# A helical minibinder against a bacterial nucleotidyl transferase domain

A phenylalanine sat on a loop at one end of the binding site, offering a broad aromatic face to any partner. It belonged to our target, a bacterial polymerase nucleotidyl transferase domain-containing protein. Elsewhere, the site presented a cluster of acidic residues and a largely hydrophobic stretch of helix.

The target sequence: MVWKSRKDLRMDKKTLLRDAPQNLIEAFYESLQASGIAVDEIIMFGSYAKKTFRPDSDLDLCVISNKFGNNSFEEMMALTKISSKIDPMIEAHPYNRRDLNNKFDPLAKEITNFGIKVI

The starting minibinder, 88 residues long: MEELRQEIAFIDRVIARKKARIAKHNRQIGALEDQYYNPGPGADKGAIMRAINWFKLEVLALKYNIGAAREIRADVVEELEEAIRAAQ

Co-folded model of the target and the binder:
């Protein structure tokens, strides 16, 4: 998979992110792998994907794994413990790919319509 | 030193926004619980409970992230105090 490069992923130093979004995403991915979490895909969504971010906007990430979908609380907390050590502005959400079709999930439509694959 | 004070102010703003989101999610949970225990005709109580659990999970993650942000804030405050002492 070849990334479609977007210059707008680079940020001014006027955000609370500890590093550029791409660097945070790469560090997060490496930490997930080191923790033994199988990652199929990471999709950036929310204000960064829509280019509506403000200085204090969260970096919203969808982590897709075929191992997810069994215990949402354990899965969310596992991601949150890893992401918060990198940057507490990272908000990661665990998904099995089949869960993106859940119409009762407020984020699934946004991820599908506006998300940008970053891993 | 001005950069450190600005970082503290930004962290405080992040915490405040996360707290506001928790309050909003708790109101949504309350509204969904009302629907769950007083369902209308044809209501899907399973779907309502899944939504409740989704918002509860968001609240837990936000609380954890607030804790992490407070730890970073404490480190920045300590760095600022050291910088003030070194300037004396």

The binder laid two helices across this surface. In each round, a variant was compared with the incumbent, the best design up to that point. All structures and changes in binding here were computed rather than measured.

## The second helix and the target's helical face

We began with Ala61Leu and Ile72Met, and what we got was essentially no shift in predicted binding. Leucine kept alanine's contact with target Met76 and also reached Glu91, while methionine lay against target Pro88 as isoleucine had. The longer side chains fitted without apparent benefit, and the starting design remained the incumbent.

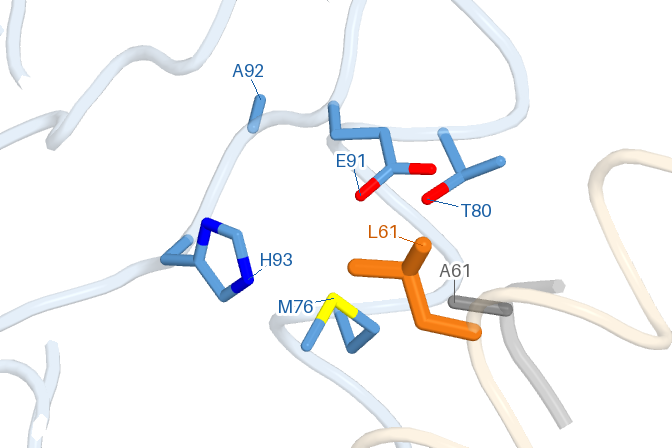
Ala61Leu near target Met76 and Glu91, with the old side chain gray, the new one orange and target residues blue. Here and below, any dashes link polar atoms that lie close in one sampled model; a bond that most other predictions lack is treated as absent in the text.

The takeaway for Leu57Phe with Asn65Gln was that predicted binding deteriorated sharply. Binder Leu57 had nestled against target Ser72, Phe73 and Met76, whereas Asn65 had only grazed the target around Thr80 and Ser84. The variant could not be placed reliably, leaving no new contacts to inspect. A rigid ring may have crowded the leucine's site, but either mutation could have been responsible.

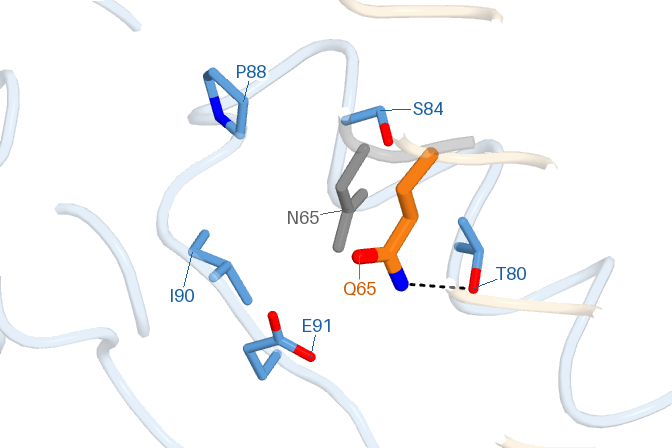
Asn65Gln with target Thr80, Ser84, Pro88, Ile90 and Glu91.

Looking at Ala61Arg with Ala68Leu, the computed verdict was unfavorable. Binder Ala61 had rested on target Met76, and Ala68 had brushed Ser84 and Pro88. No trustworthy arrangement emerged for the variant. Since leucine had been tolerated at 61, arginine's charge or length beside a methionine was a plausible problem, although added bulk at 68 could also have mattered.

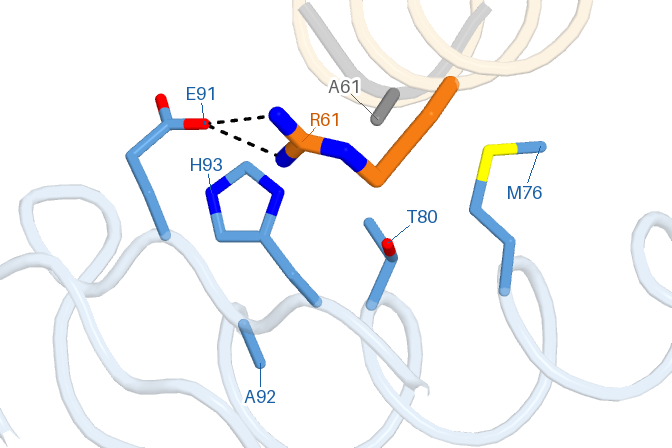
Ala61Arg with target Met76, Thr80, Glu91 and His93.

## The acidic cluster

It was Arg21Lys with Glu58Val that came next, and the result was a tighter predicted binder than the incumbent. Binder Arg21 had formed salt bridges with target Asp58 and Glu91. Lysine kept these, packed against Asp58 and added a bridge to Asp60. The binder's Glu58 had hydrogen-bonded to target His93, but had also held a negative charge near Glu91. Valine simply packed against His93.

Relief of that repulsion and better charge pairing could both have helped. Meanwhile, binder Arg17 switched its salt bridge from target Asp56 to Asp58, and binder Trp54 left Pro106 and Leu107. Both mutations were carried forward.

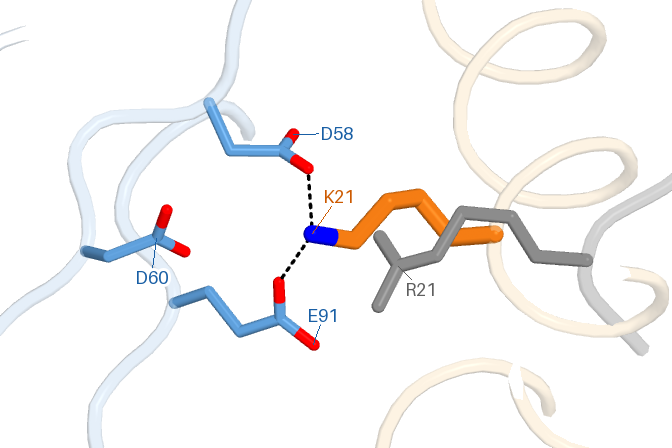
Arg21Lys with target Asp58, Asp60 and Glu91.

## Around the Phe104 loop

The entry for Phe55Leu with Asn65Asp was a large predicted improvement on the incumbent. The mutated residues offered little explanation: leucine lay against target Pro106 and Leu107 as phenylalanine had, and position 65 still only skimmed target Thr80 and Ser84. Elsewhere, binder Gln28 gained contact with target Pro106 and Trp54 with Ser72, while binder Leu60 and Ala61 lost Phe73 and Thr80, respectively. Perhaps the smaller leucine let the helices settle differently, but neither mutation was tested alone. Both joined the incumbent.

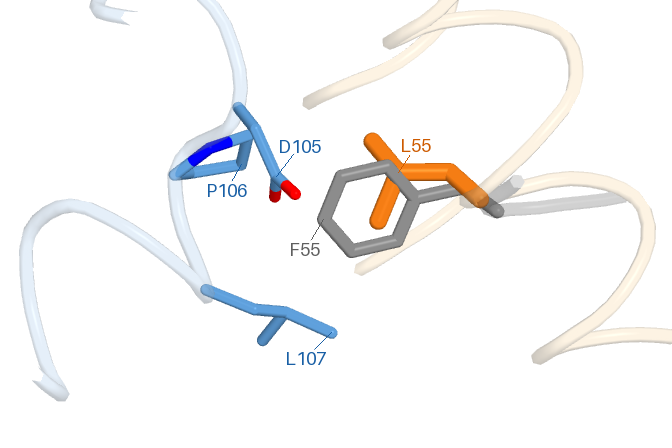
Phe55Leu with target Asp105, Pro106 and Leu107.

For the Ala47Thr and Leu62Asn variant, the predicted strength of binding shrank. Threonine preserved alanine's backbone hydrogen bond to target Asn102 and its contact with Phe104, and added packing on Asn102. Binder Asn62 hydrogen-bonded to target Glu91, which leucine had hardly reached. These added contacts did not explain the decline. One possibility was that both new residues, being poorer helix formers, unsettled the binder.

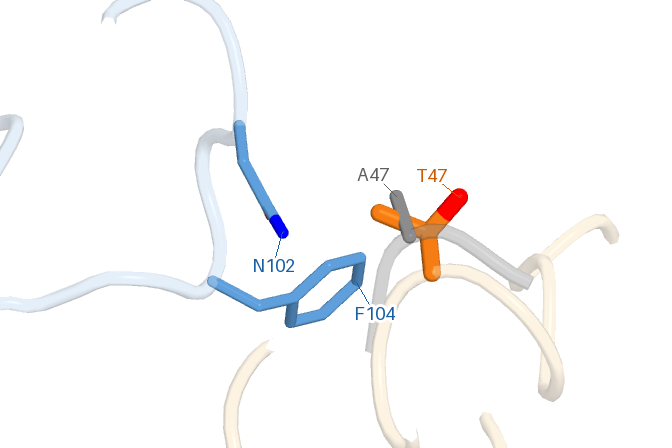
Ala47Thr beside target Asn102 and Phe104.

With Trp54Arg and Ala68Val introduced, we got no real shift in modelled binding. Binder Trp54 had spread across target Ser72, Met76, Pro94 and Tyr95, hydrogen-bonding to the tyrosine. Arginine retained the Tyr95 interactions, hydrogen-bonded to the Pro94 backbone and formed a salt bridge with Asp105. Binder Val68 just reached target Ser84, where alanine had made no lasting contact, and the whole binder shifted. New polar interactions may have offset lost aromatic packing. The incumbent stayed.

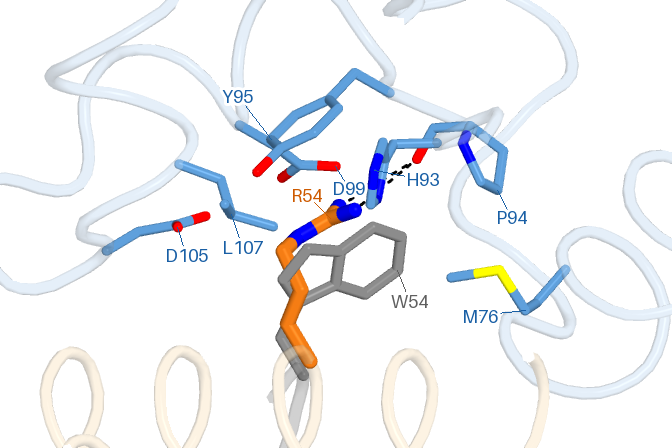
Trp54Arg with target Met76, Pro94, Tyr95 and Asp105.

The takeaway for Ile48His with Ala51Leu was that computed binding deteriorated. Both original residues had pressed against target Phe104, with Ala51 also touching Asp105, and neither replacement held a stable contact. The salt bridge from binder Lys21 to target Asp60 disappeared too. This suggested that the phenylalanine needed a closely fitting hydrophobic surface, which a polar histidine, a bulkier leucine or both had disturbed.

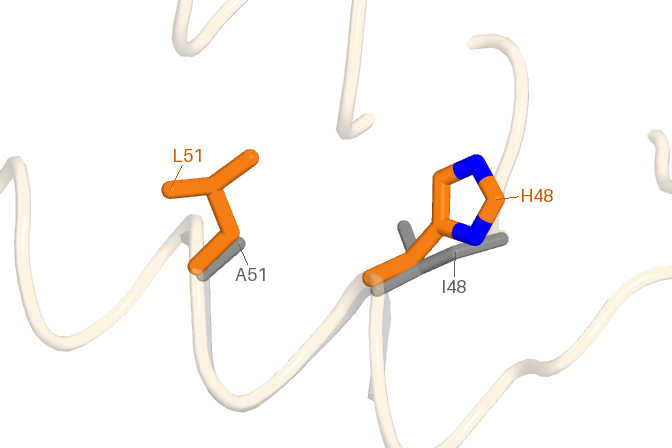
Ala51Leu and Ile48His, with the old binder laid onto the new pose and no target residue near enough to draw.

## Along the first helix

Looking at Glu7Val with Arg17Glu, the predicted verdict was strongly unfavorable. Binder Glu7 had formed salt bridges with target Arg6 and Arg10, and valine offered only packing against Leu9. Binder Arg17 had paired with target Asp58 and leaned on Met89. Glutamate found a salt bridge to the target's Arg54, but sat close to the like charges of Asp56 and Asp58. Charge matching apparently suffered at both positions, so the blame could not be divided.

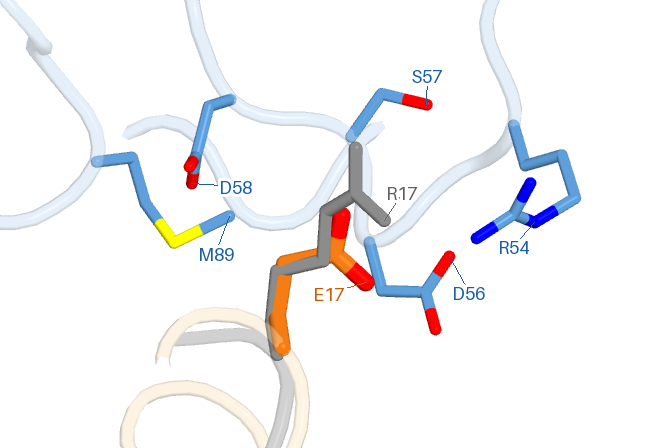
Arg17Glu with target Arg54, Asp56, Asp58 and Met89.

It was Glu3Tyr with Gln6Trp that we evaluated next, and the variant was expected to bind about as tightly as the incumbent. Neither original residue had engaged the target consistently, nor did the tyrosine. Tryptophan reached target Leu16, but binder Arg13 lost that same leucine and Val14 lost Pro88. It looked like an even exchange, and neither mutation was kept.

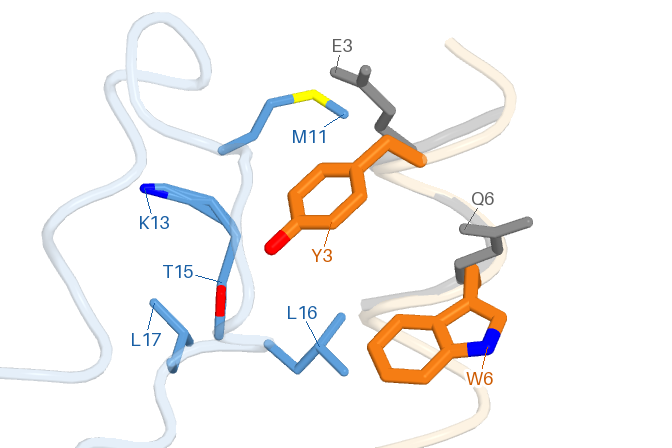
Glu3Tyr and Gln6Trp, with the old binder laid onto the new pose, near target Met11, Lys13 and Leu16.

## The Phe104 patch and the binder's connecting loop

The entry for Ala47Ser with Ile72Val showed no appreciable predicted change from the incumbent. Serine, nearly as compact as alanine, kept the backbone hydrogen bond to target Asn102 and the packing against Phe104. Binder Val72 touched target Trp3, whereas the incumbent's isoleucine had no regular partner, but this brought no evident advantage.

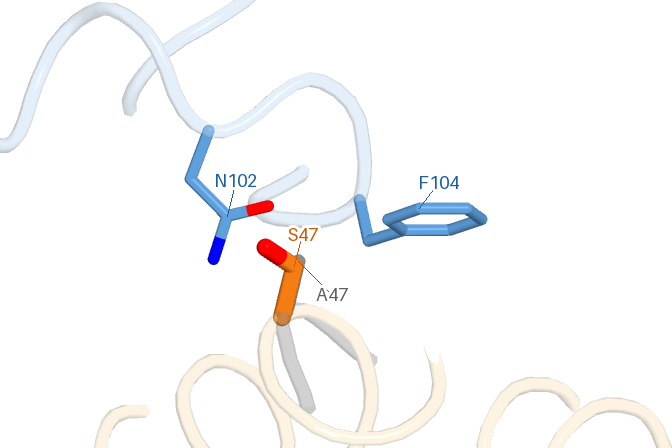
Ala47Ser beside target Asn102 and Phe104.

For the Ile48Val and Leu55Arg variant, modelled binding weakened. Binder Ile48 had covered target Phe104, and Leu55 had covered Pro106 and Leu107. Both replacements fell out of steady contact, and binder Gln28 and Leu32 also let go of this patch. Valine may have been too short, or arginine too polar for these nonpolar partners. Both variants that replaced Ile48 had now fared worse, though each carried another mutation.

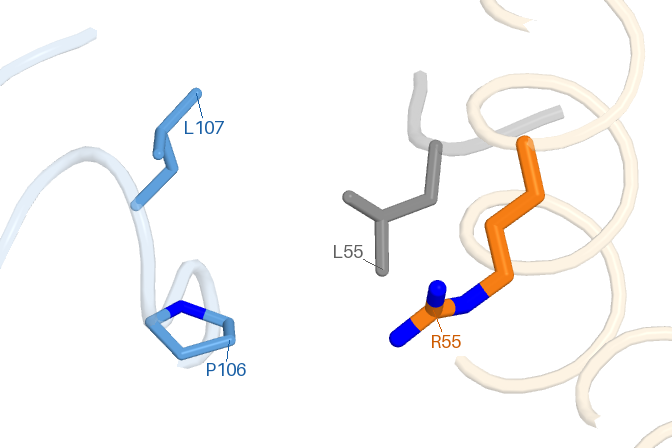
Leu55Arg with target Pro106 and Leu107.

Introducing Ala43Gly and Ala68Val gave no clear shift in predicted binding. Ala43, in the binder's loop, had only brushed target Phe104, and glycine made no persistent contact. At 68, valine again grazed target Ser84 where alanine had been unengaged. Both positions seemed too peripheral for such modest changes to matter.

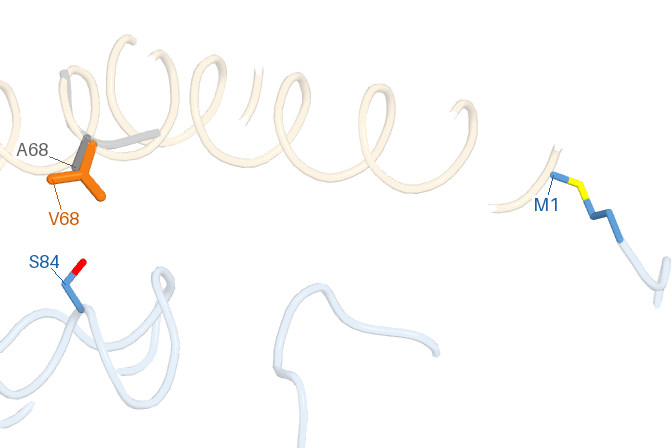
Ala68Val with target Met1 and Ser84.

The takeaway for Asp44Val with Ala51Gln was that computed binding held steady. Valine packed against target Phe104, which aspartate had scarcely touched, while glutamine traded alanine's contacts with Phe104 and Asp105 for Pro106. Binder Lys21 also lost its bridge to target Asp60. The new cover for Phe104 may have compensated, so alanine at 51 was not indispensable, but the incumbent stood.

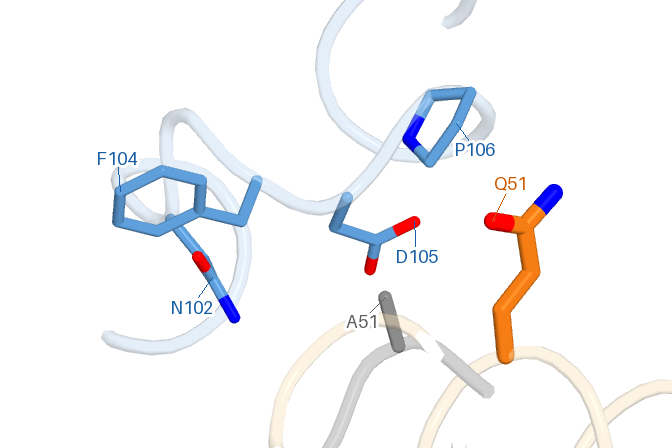
Ala51Gln with target Asn102, Phe104, Asp105 and Pro106.

## The Tyr95 surface and the margins

Looking at Asp44Met with Trp54Tyr, the predicted verdict was neutral. Methionine turned aspartate's glancing contact with target Phe104 into packing. Tyrosine kept tryptophan's packing on target Met76 and Tyr95, left Ser72 and reached Leu107, and its hydrogen bond went to the Pro94 backbone instead of Tyr95. Position 54 thus appeared to accept different large side chains that could both pack and donate a hydrogen bond.

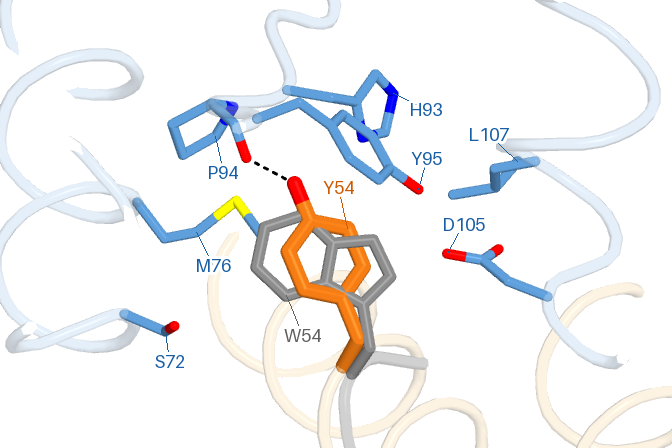
Trp54Tyr with target Ser72, Met76, Pro94, Tyr95 and Leu107.

It was Gln6Glu with Ala68Ser that was evaluated here, and the variant was predicted to bind about as tightly as the incumbent. Neither binder position held on to the target before or after mutation, which probably explained why added charge and polarity mattered so little. Neither mutation was retained.

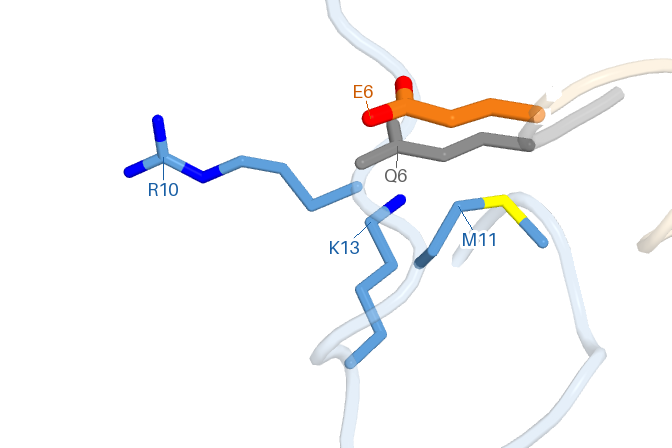
Gln6Glu with target Arg10, Met11 and Lys13.

## The whole interface

The best design overall came from the fifth round. It carried Arg21Lys, Phe55Leu, Glu58Val and Asn65Asp, had a confidently modelled interface, and was predicted to bind far better than the start.

Its sequence: MEELRQEIAFIDRVIARKKAKIAKHNRQIGALEDQYYNPGPGADKGAIMRAINWLKLVVLALKYDIGAAREIRADVVEELEEAIRAAQ

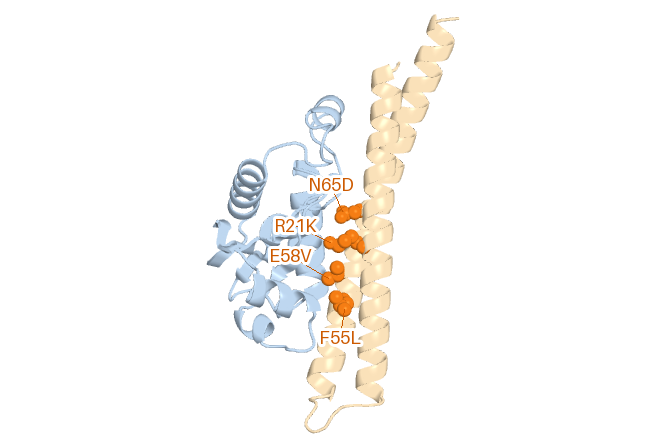
The whole final complex, with the target pale blue, the binder pale orange and side chains that differ from the start as orange spheres.

So what did this target want? On the binder's first helix, the predictions favored matched charges: an acid at 7 facing target Arg6 and Arg10, and bases at 17, 18 and 21 facing the cluster of Asp58, Asp60 and Glu91. Hydrophobic residues at binder positions 10 and 14 covered target Leu16, Pro88 and Met89.

On the second helix, they favored a small residue at 47, isoleucine at 48 and leucine at 55 against the target's Phe104, Pro106 and Leu107 patch. Position 54 suited a large hydrogen-bond donor, and 58 a compact nonpolar residue against target His93. Binder Leu57, Ala61 and Tyr64 covered the target's helical face, while Asp65 accompanied a large gain without a clear role of its own.

With the caution that mutations always came in pairs, the predictions argued against acids facing the acidic cluster, arginine at 55 or 61, an aromatic ring at 57 and replacement of Ile48. Extra contacts at the margins brought no predicted gain, and the favored designs combined matched charges with a close hydrophobic fit.